Researcher: The target is ribosomal RNA small subunit methyltransferase E from Rickettsiales.

Target sequence: MKFSHLSRIYSTDSIAIGQTITIEGEDFHYLKSVIRLKLGATFRMFNENDGEFMLKITQIGRSSIIANVESLLRLPALQKDLTLAICVIKQDRMIEAIKAAVQIGVTRIVPVISERVQHRQNKRDKILKSIIQSTEQSERFKPAEFTEEITLKELCAMDDIEQIIWANETESEGVTIKNIKQIKGRPCVLIGCEGGFSDAEIQMLKSHDHVQSVSLGHSVLRAEIAAIYALSCTSMMRGVND

Starting binder: MSEKQKKRVEQFLKYQKILLRLIREYMKEEAEENGGKIDREKLEMYYKMFSDQFKIALELAKEND

Modeller: Every structure and binding outcome here is computed, and none has experimental support.

Researcher: Does binding get worse or better with Y to I at position 15, I to M at 23 and I to V at 56?

Modeller: Far worse, the predictions say. In the binder's first helix, Y15 lies against target I104, S232, S235 and M236, hydrogen bonding to S235 and the I104 backbone. Isoleucine reaches only S232. Binder position 23 also loses target I225, and 56, in the second helix, loses K178 and C233. The blame could be shared.

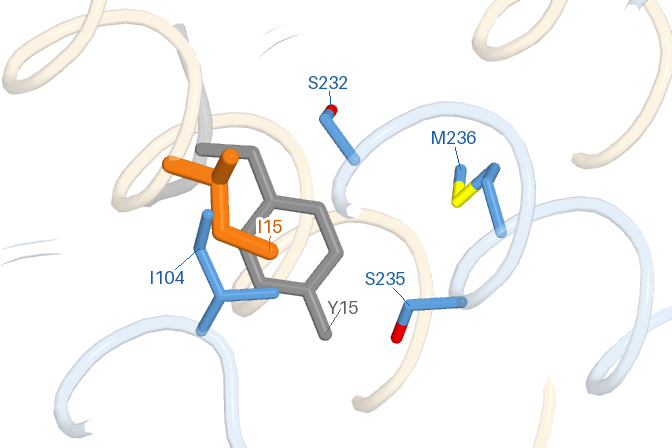
Y to I at position 15 beside target I104, S232, S235 and M236, with the old side chain gray, the new orange and the target blue. Here and below, any dashes link polar atoms that lie close in one sampled model; the description keeps to bonds found in a majority of the models.

Researcher: Any penalty from Y to M at position 15 alone?

Modeller: Yes, a predicted penalty. Methionine still meets target I104, S232 and M236, but lacks tyrosine's ring and hydroxyl. Losing the hydrogen bonds probably contributes in this background.

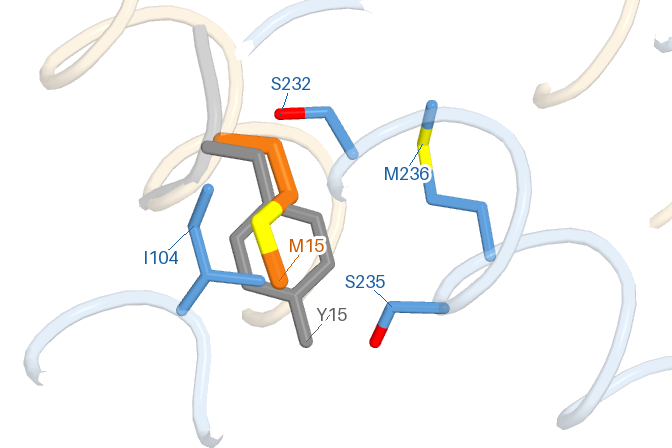
Y to M at position 15, with target I104, S232, S235 and M236.

Researcher: My colleague thinks M to L at position 49 binds more poorly than the working design. Is that true?

Modeller: No, predicted binding is comparable. From the second helix, either side chain rests against target L221 and Y229, so leucine seems an equivalent hydrophobic filler. The starting binder remains the working design.

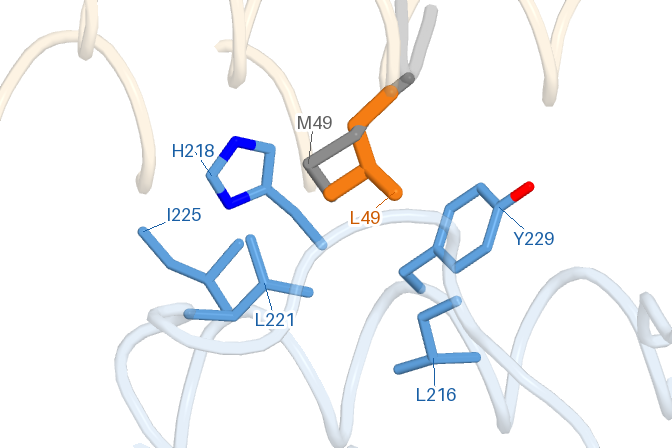
M to L at position 49, near target L221 and Y229.

Researcher: Does R to Y at position 8 leave binding intact?

Modeller: Yes, essentially untouched in the prediction. Arginine only grazes target M236, G239 and V240, whereas tyrosine settles against V240. Binder Q11 and Y15 each lose a hydrogen bond, perhaps offsetting that gain. The substitution is not kept.

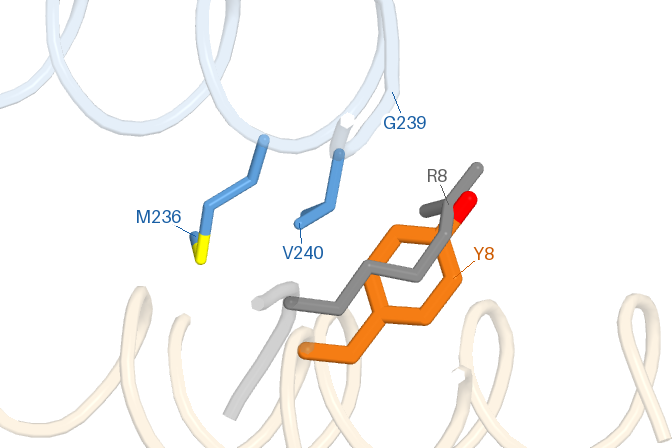
R to Y at position 8, with target M236, G239 and V240.

Researcher: With K to N at position 14, L to F at 19 and M to L at 49, should we expect improvement?

Modeller: No, expect a steep decline. The shorter asparagine loses binder K14's hydrogen bond to the target Q103 backbone, and phenylalanine at 19 trades target I228 for Y229. Since leucine at 49 is neutral alone, suspicion falls on the other two substitutions.

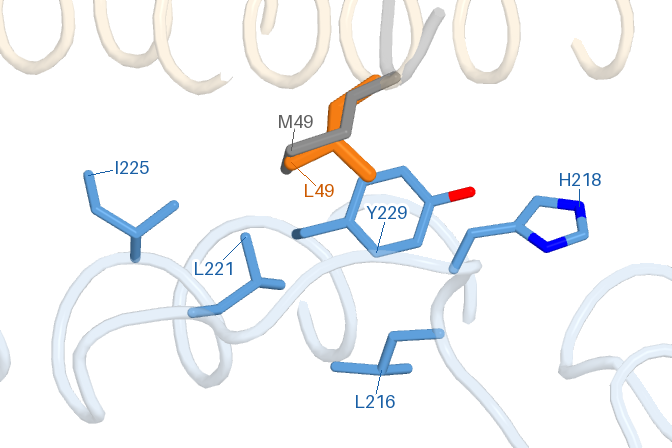
M to L at position 49 in this triple mutant, near target L221 and Y229.

Researcher: Is M to N at position 49 worse or better?

Modeller: Much worse, most likely, and no reliable binding arrangement emerges. A short polar amide is probably a poor replacement for the hydrophobic chain covering target L221 and Y229.

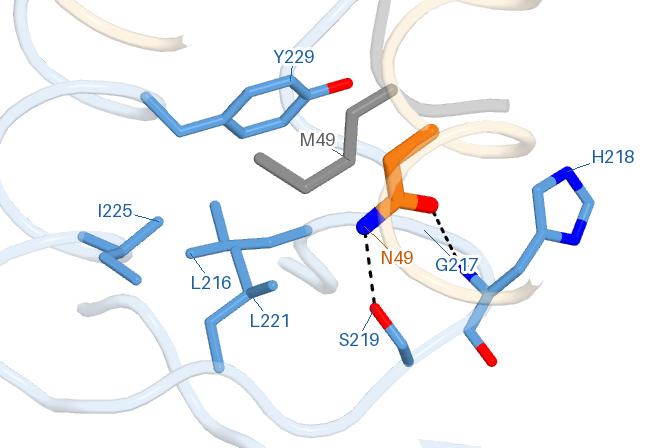
M to N at position 49, near target L221 and Y229.

Researcher: Any cost to F to L at position 12, L to R at 19 and Y to S at 46?

Modeller: Yes, a heavy predicted cost, with the binder's placement uncertain. The original residues contact target M236, I228 and I225, respectively. Shrinking two aromatics while putting a charge beside I228 plausibly disrupts this hydrophobic face, though the effects cannot be separated.

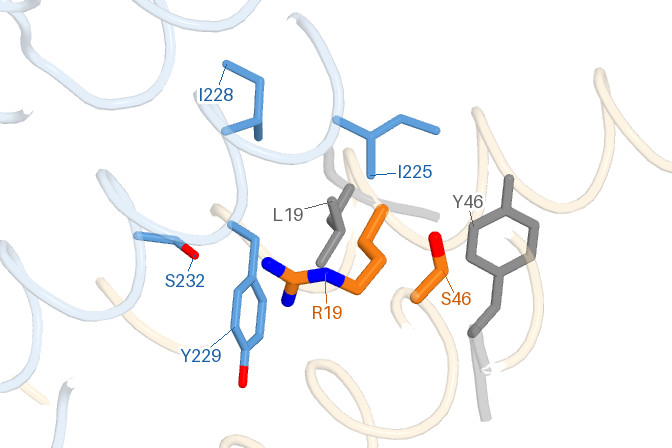
L to R at position 19 and Y to S at 46, laid onto the earlier design's pose near target I225 and I228.

Researcher: Is my colleague justified in thinking L to F at position 22 weakens binding?

Modeller: No, modelled binding is similar. Leucine touches target I225 and I228; the larger ring keeps I228 and reaches E96, A100 and E224. However, it leaves I225, and binder I18 loses target A100, so contacts seem merely redistributed. The working design stands.

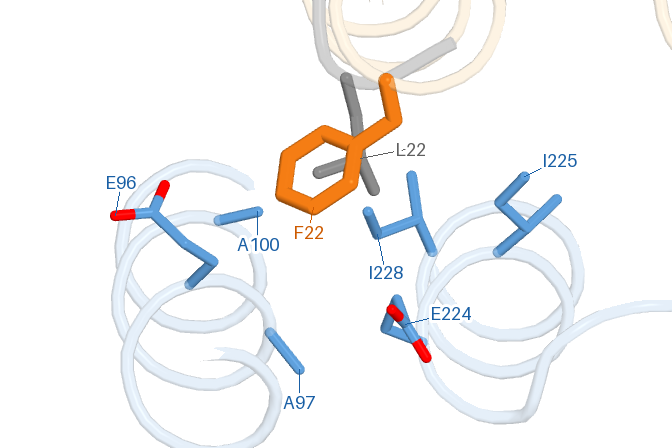
F replacing L at position 22, among target E96, A100, E224, I225 and I228.

Researcher: Does binding survive R to Y at position 8, M to L at 49 and Q to L at 53?

Modeller: Yes, and it is predicted to improve, so this mutant becomes the working design. Binder Q53 hydrogen bonds to target S232 and touches M236; leucine gives up the bond but nestles among Y229, S232 and M236. Binder Y8 only brushes the target, while L49 meets H218 and Y229. Those two substitutions are neutral separately, which hints that a hydrophobic residue suits 53, but no mutant isolates it.

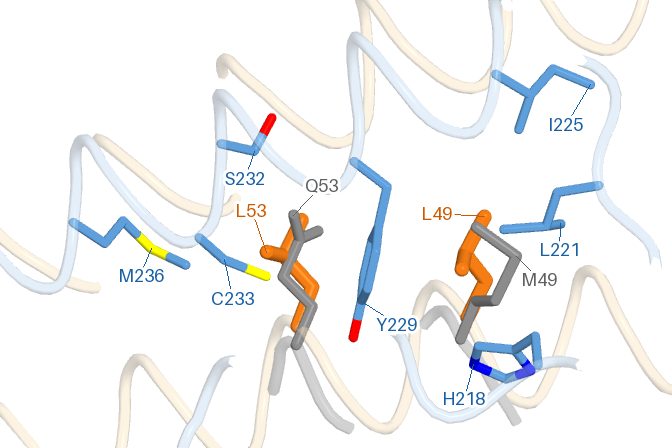
Q to L at position 53 and M to L at 49, near target H218, Y229, S232 and M236.

Researcher: Should Y to I at position 8, K to S at 48 and L to Q at 49 improve on that?

Modeller: No, expect a decline. Binder I8 reaches target V240, but S48 largely loses lysine's contact with H218. Glutamine at 49 lies against target L221 and Y229, placing a polar group on a greasy patch. Either second-helix change could contribute.

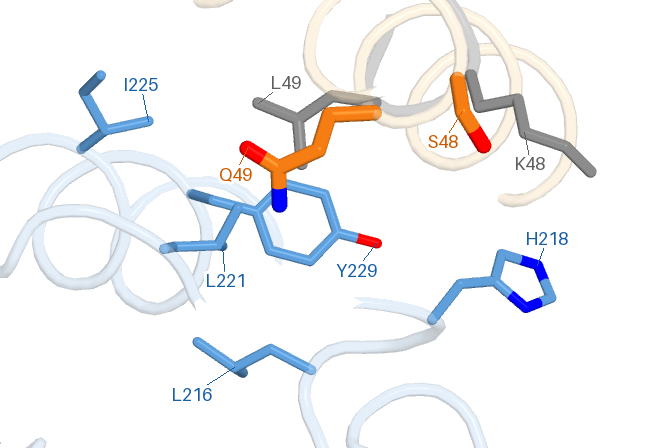
L to Q at position 49 and K to S at 48, near target H218, L221 and Y229.

Researcher: Which way does binding go with D to M at position 52?

Modeller: Worse, most likely. Binder D52 hydrogen bonds to target H218, whereas methionine leans on Y229. The whole binder shifts, losing the hydrogen bonds from its K14 to target Q103 and its Y15 to S235. A polar residue here may help hold the alignment.

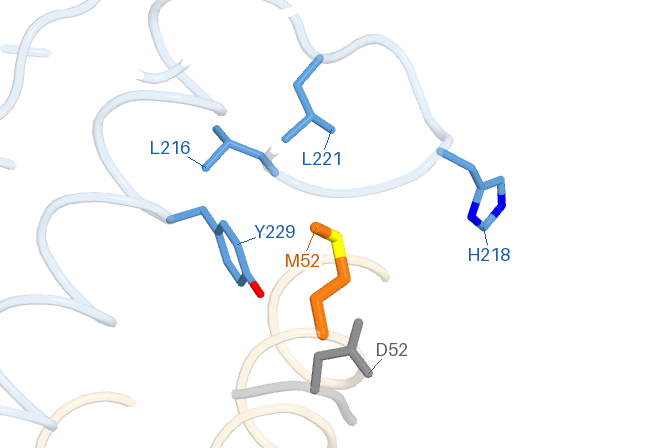
D to M at position 52, near target H218 and Y229.

Researcher: Any penalty from L to F at position 49, A to K at 57 and L to V at 60?

Modeller: Yes, a large predicted one, and the model cannot place the binder with confidence. Phenylalanine may crowd target H218 and Y229, lysine adds bulk and charge beside M236, and valine may fall short of M236 and M237. Which matters most is unresolved.

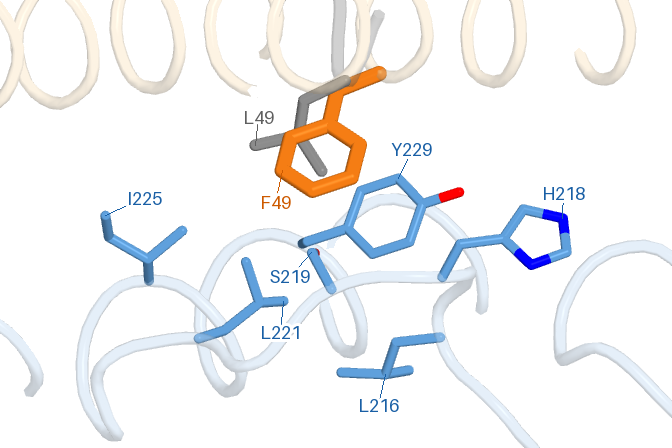
L to F at position 49, near target H218, L221 and Y229.

Researcher: My colleague suspects L to K at position 60 binds less well than the working design. Do you agree?

Modeller: No, it is predicted to bind more strongly, and becomes the working design. Late in the second helix, leucine contacts target M236 and M237. Lysine keeps M237 and adds a hydrogen bond to its backbone. Its carbon chain and amino tip apparently suit a spot offering both a hydrophobic side chain and a carbonyl. The gain comes despite binder D52 losing its bond to target H218.

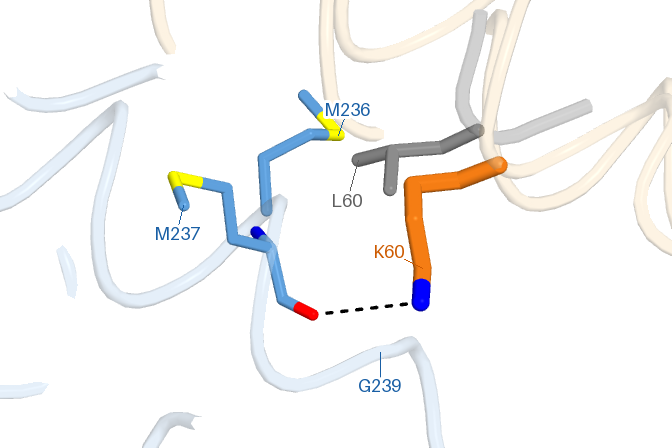
L to K at position 60, with target M236, M237 and G239.

Researcher: Do K to H at position 14, Y to M at 15 and Y to D at 26 leave binding intact?

Modeller: Yes, predicted binding is essentially unchanged. Binder H14 preserves the bond to target Q103, while M15 loses S235 and M236. Binder D26 retains tyrosine's contacts with target R222 and I225 and adds a salt bridge to R222. That might compensate for methionine, which hurts on its own in the starting binder. None of these is carried forward.

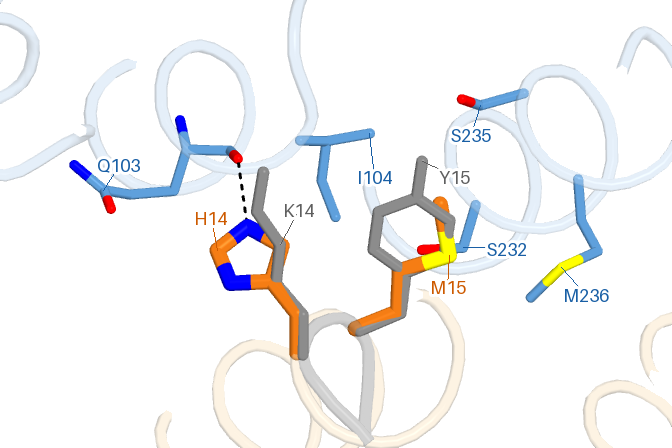
Y to M at position 15 and K to H at 14, near target Q103, I104 and S235.

Researcher: Would E to K at position 29 be an improvement?

Modeller: No, expect no meaningful change. Binder E29 only skims target R222, and lysine finds no stable partner. The position seems too peripheral for charge reversal to matter, and the glutamate stays.

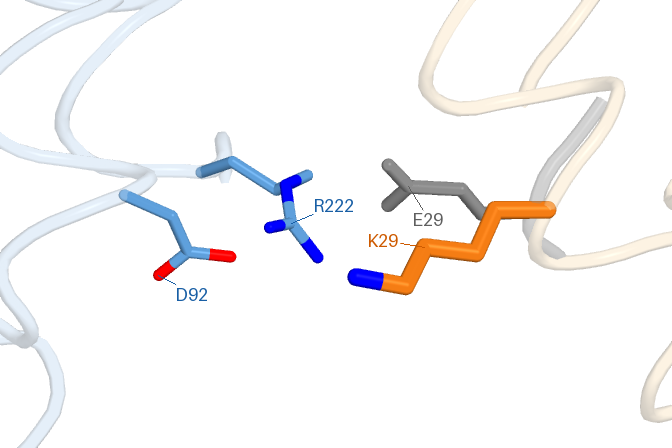
E to K at position 29, with target D92 and R222.

Researcher: Is binding worse or better with I to P at position 18, L to K at 49 and A to P at 57?

Modeller: Far worse, most likely, with no trustworthy model of the complex. Binder I18 normally contacts target A100, Q103 and I104, and A57 meets M236. Proline could distort both helices, while lysine brings a charge to target L221 and Y229. Any of these might suffice.

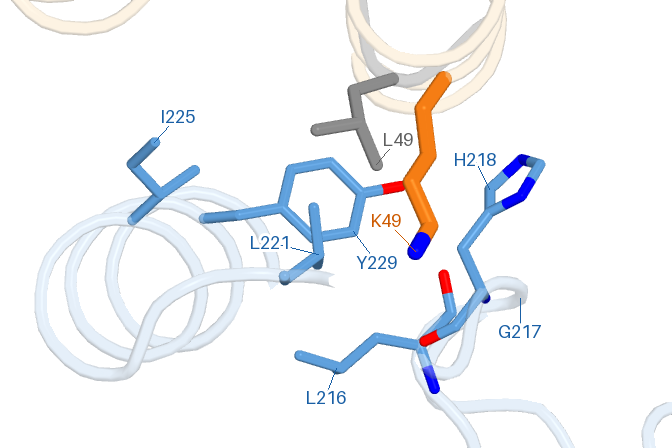
L to K at position 49, laid onto the earlier design's pose near target L221 and Y229.

Researcher: Is there a cost to K to R at position 28, L to E at 53 and E to K at 63?

Modeller: Yes, a severe predicted cost, and the binding geometry becomes uncertain. Binder positions 28 and 63 have no lasting target contact, while L53 sits against target S232 and C233. Burying a carboxylate there is the likeliest cause, though it is not isolated.

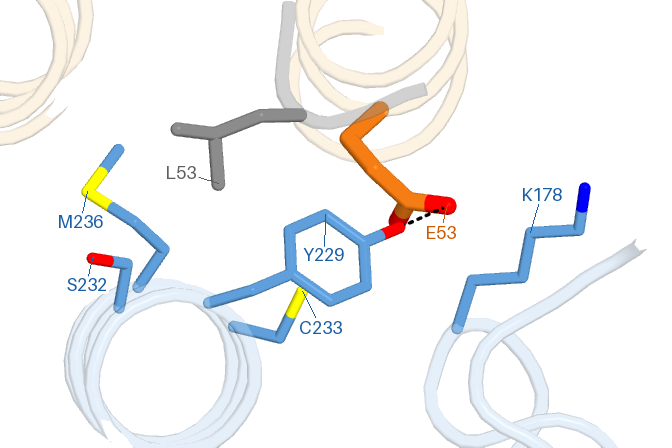
L to E at position 53, near target S232, C233 and M236.

Researcher: My colleague expects poorer binding from Q to N at position 11, L to F at 22 and I to M at 23. Is that so?

Modeller: Yes, predicted binding is much poorer. Binder N11 all but loses target M236 and V240, and M23 scarcely reaches I225. Binder F22 again leaves target I225 for E96 and A100, a move tolerated alone in the starting binder. Loosening the first helix at several points may explain the fall.

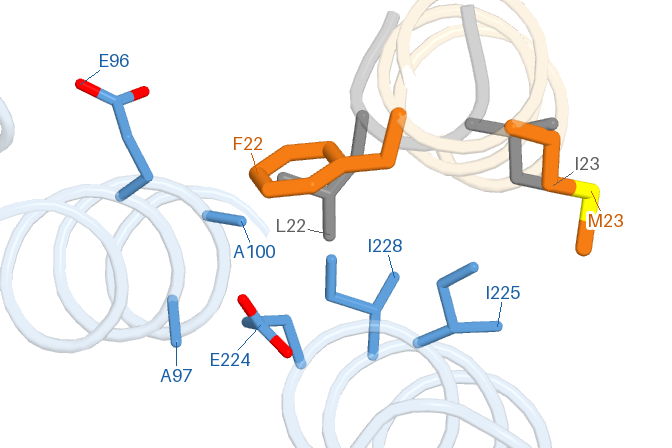
L to F at position 22 and I to M at 23, near target E96, A100, I225 and I228.

Researcher: Which design comes out best overall?

Modeller: The one with R to Y at position 8, M to L at 49, Q to L at 53 and L to K at 60. Its modelled interface is confident, and its predicted binding far better than the starting binder's.

Final sequence: MSEKQKKYVEQFLKYQKILLRLIREYMKEEAEENGGKIDREKLEMYYKLFSDLFKIALEKAKEND

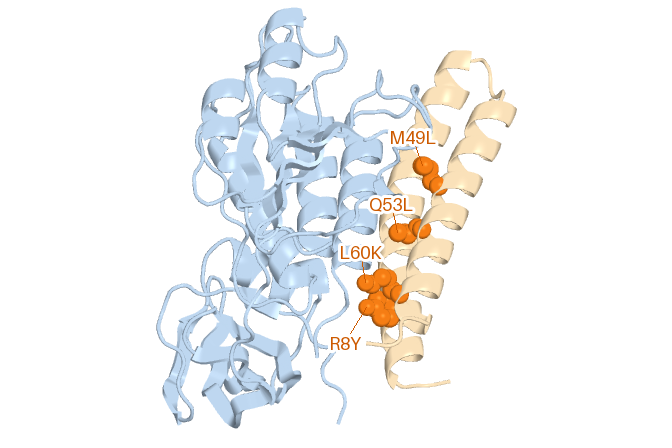
The final complex, with the target pale blue, the binder pale orange and side chains that differ from the start as orange spheres.

Researcher: What does this target want from a binder?

Modeller: The predictions favor two intact helices presenting a hydrophobic face with polar edges. Binder I18, L19, L22, I23, Y46, L49, L53 and I56 cover target I104, L221 and the helix from I225 to M237. Position 49 takes leucine or methionine, and leucine looks suitable at 53. Tyrosine is the safest choice at 15, combining broad contact with a hydrogen bond to target S235.

At the edges, the models favor lysine at binder position 60 for the target M237 backbone, aspartate at 52 near target H218 and K178, and a donor at 14 that reaches the Q103 backbone. Binder positions 8 and 29 appear more forgiving. Avoid asparagine at 49 and methionine at 52. Combined mutants also argue, less directly, against charges at 19, 49 or 53, prolines within the helices, and shortening side chains that already reach the target.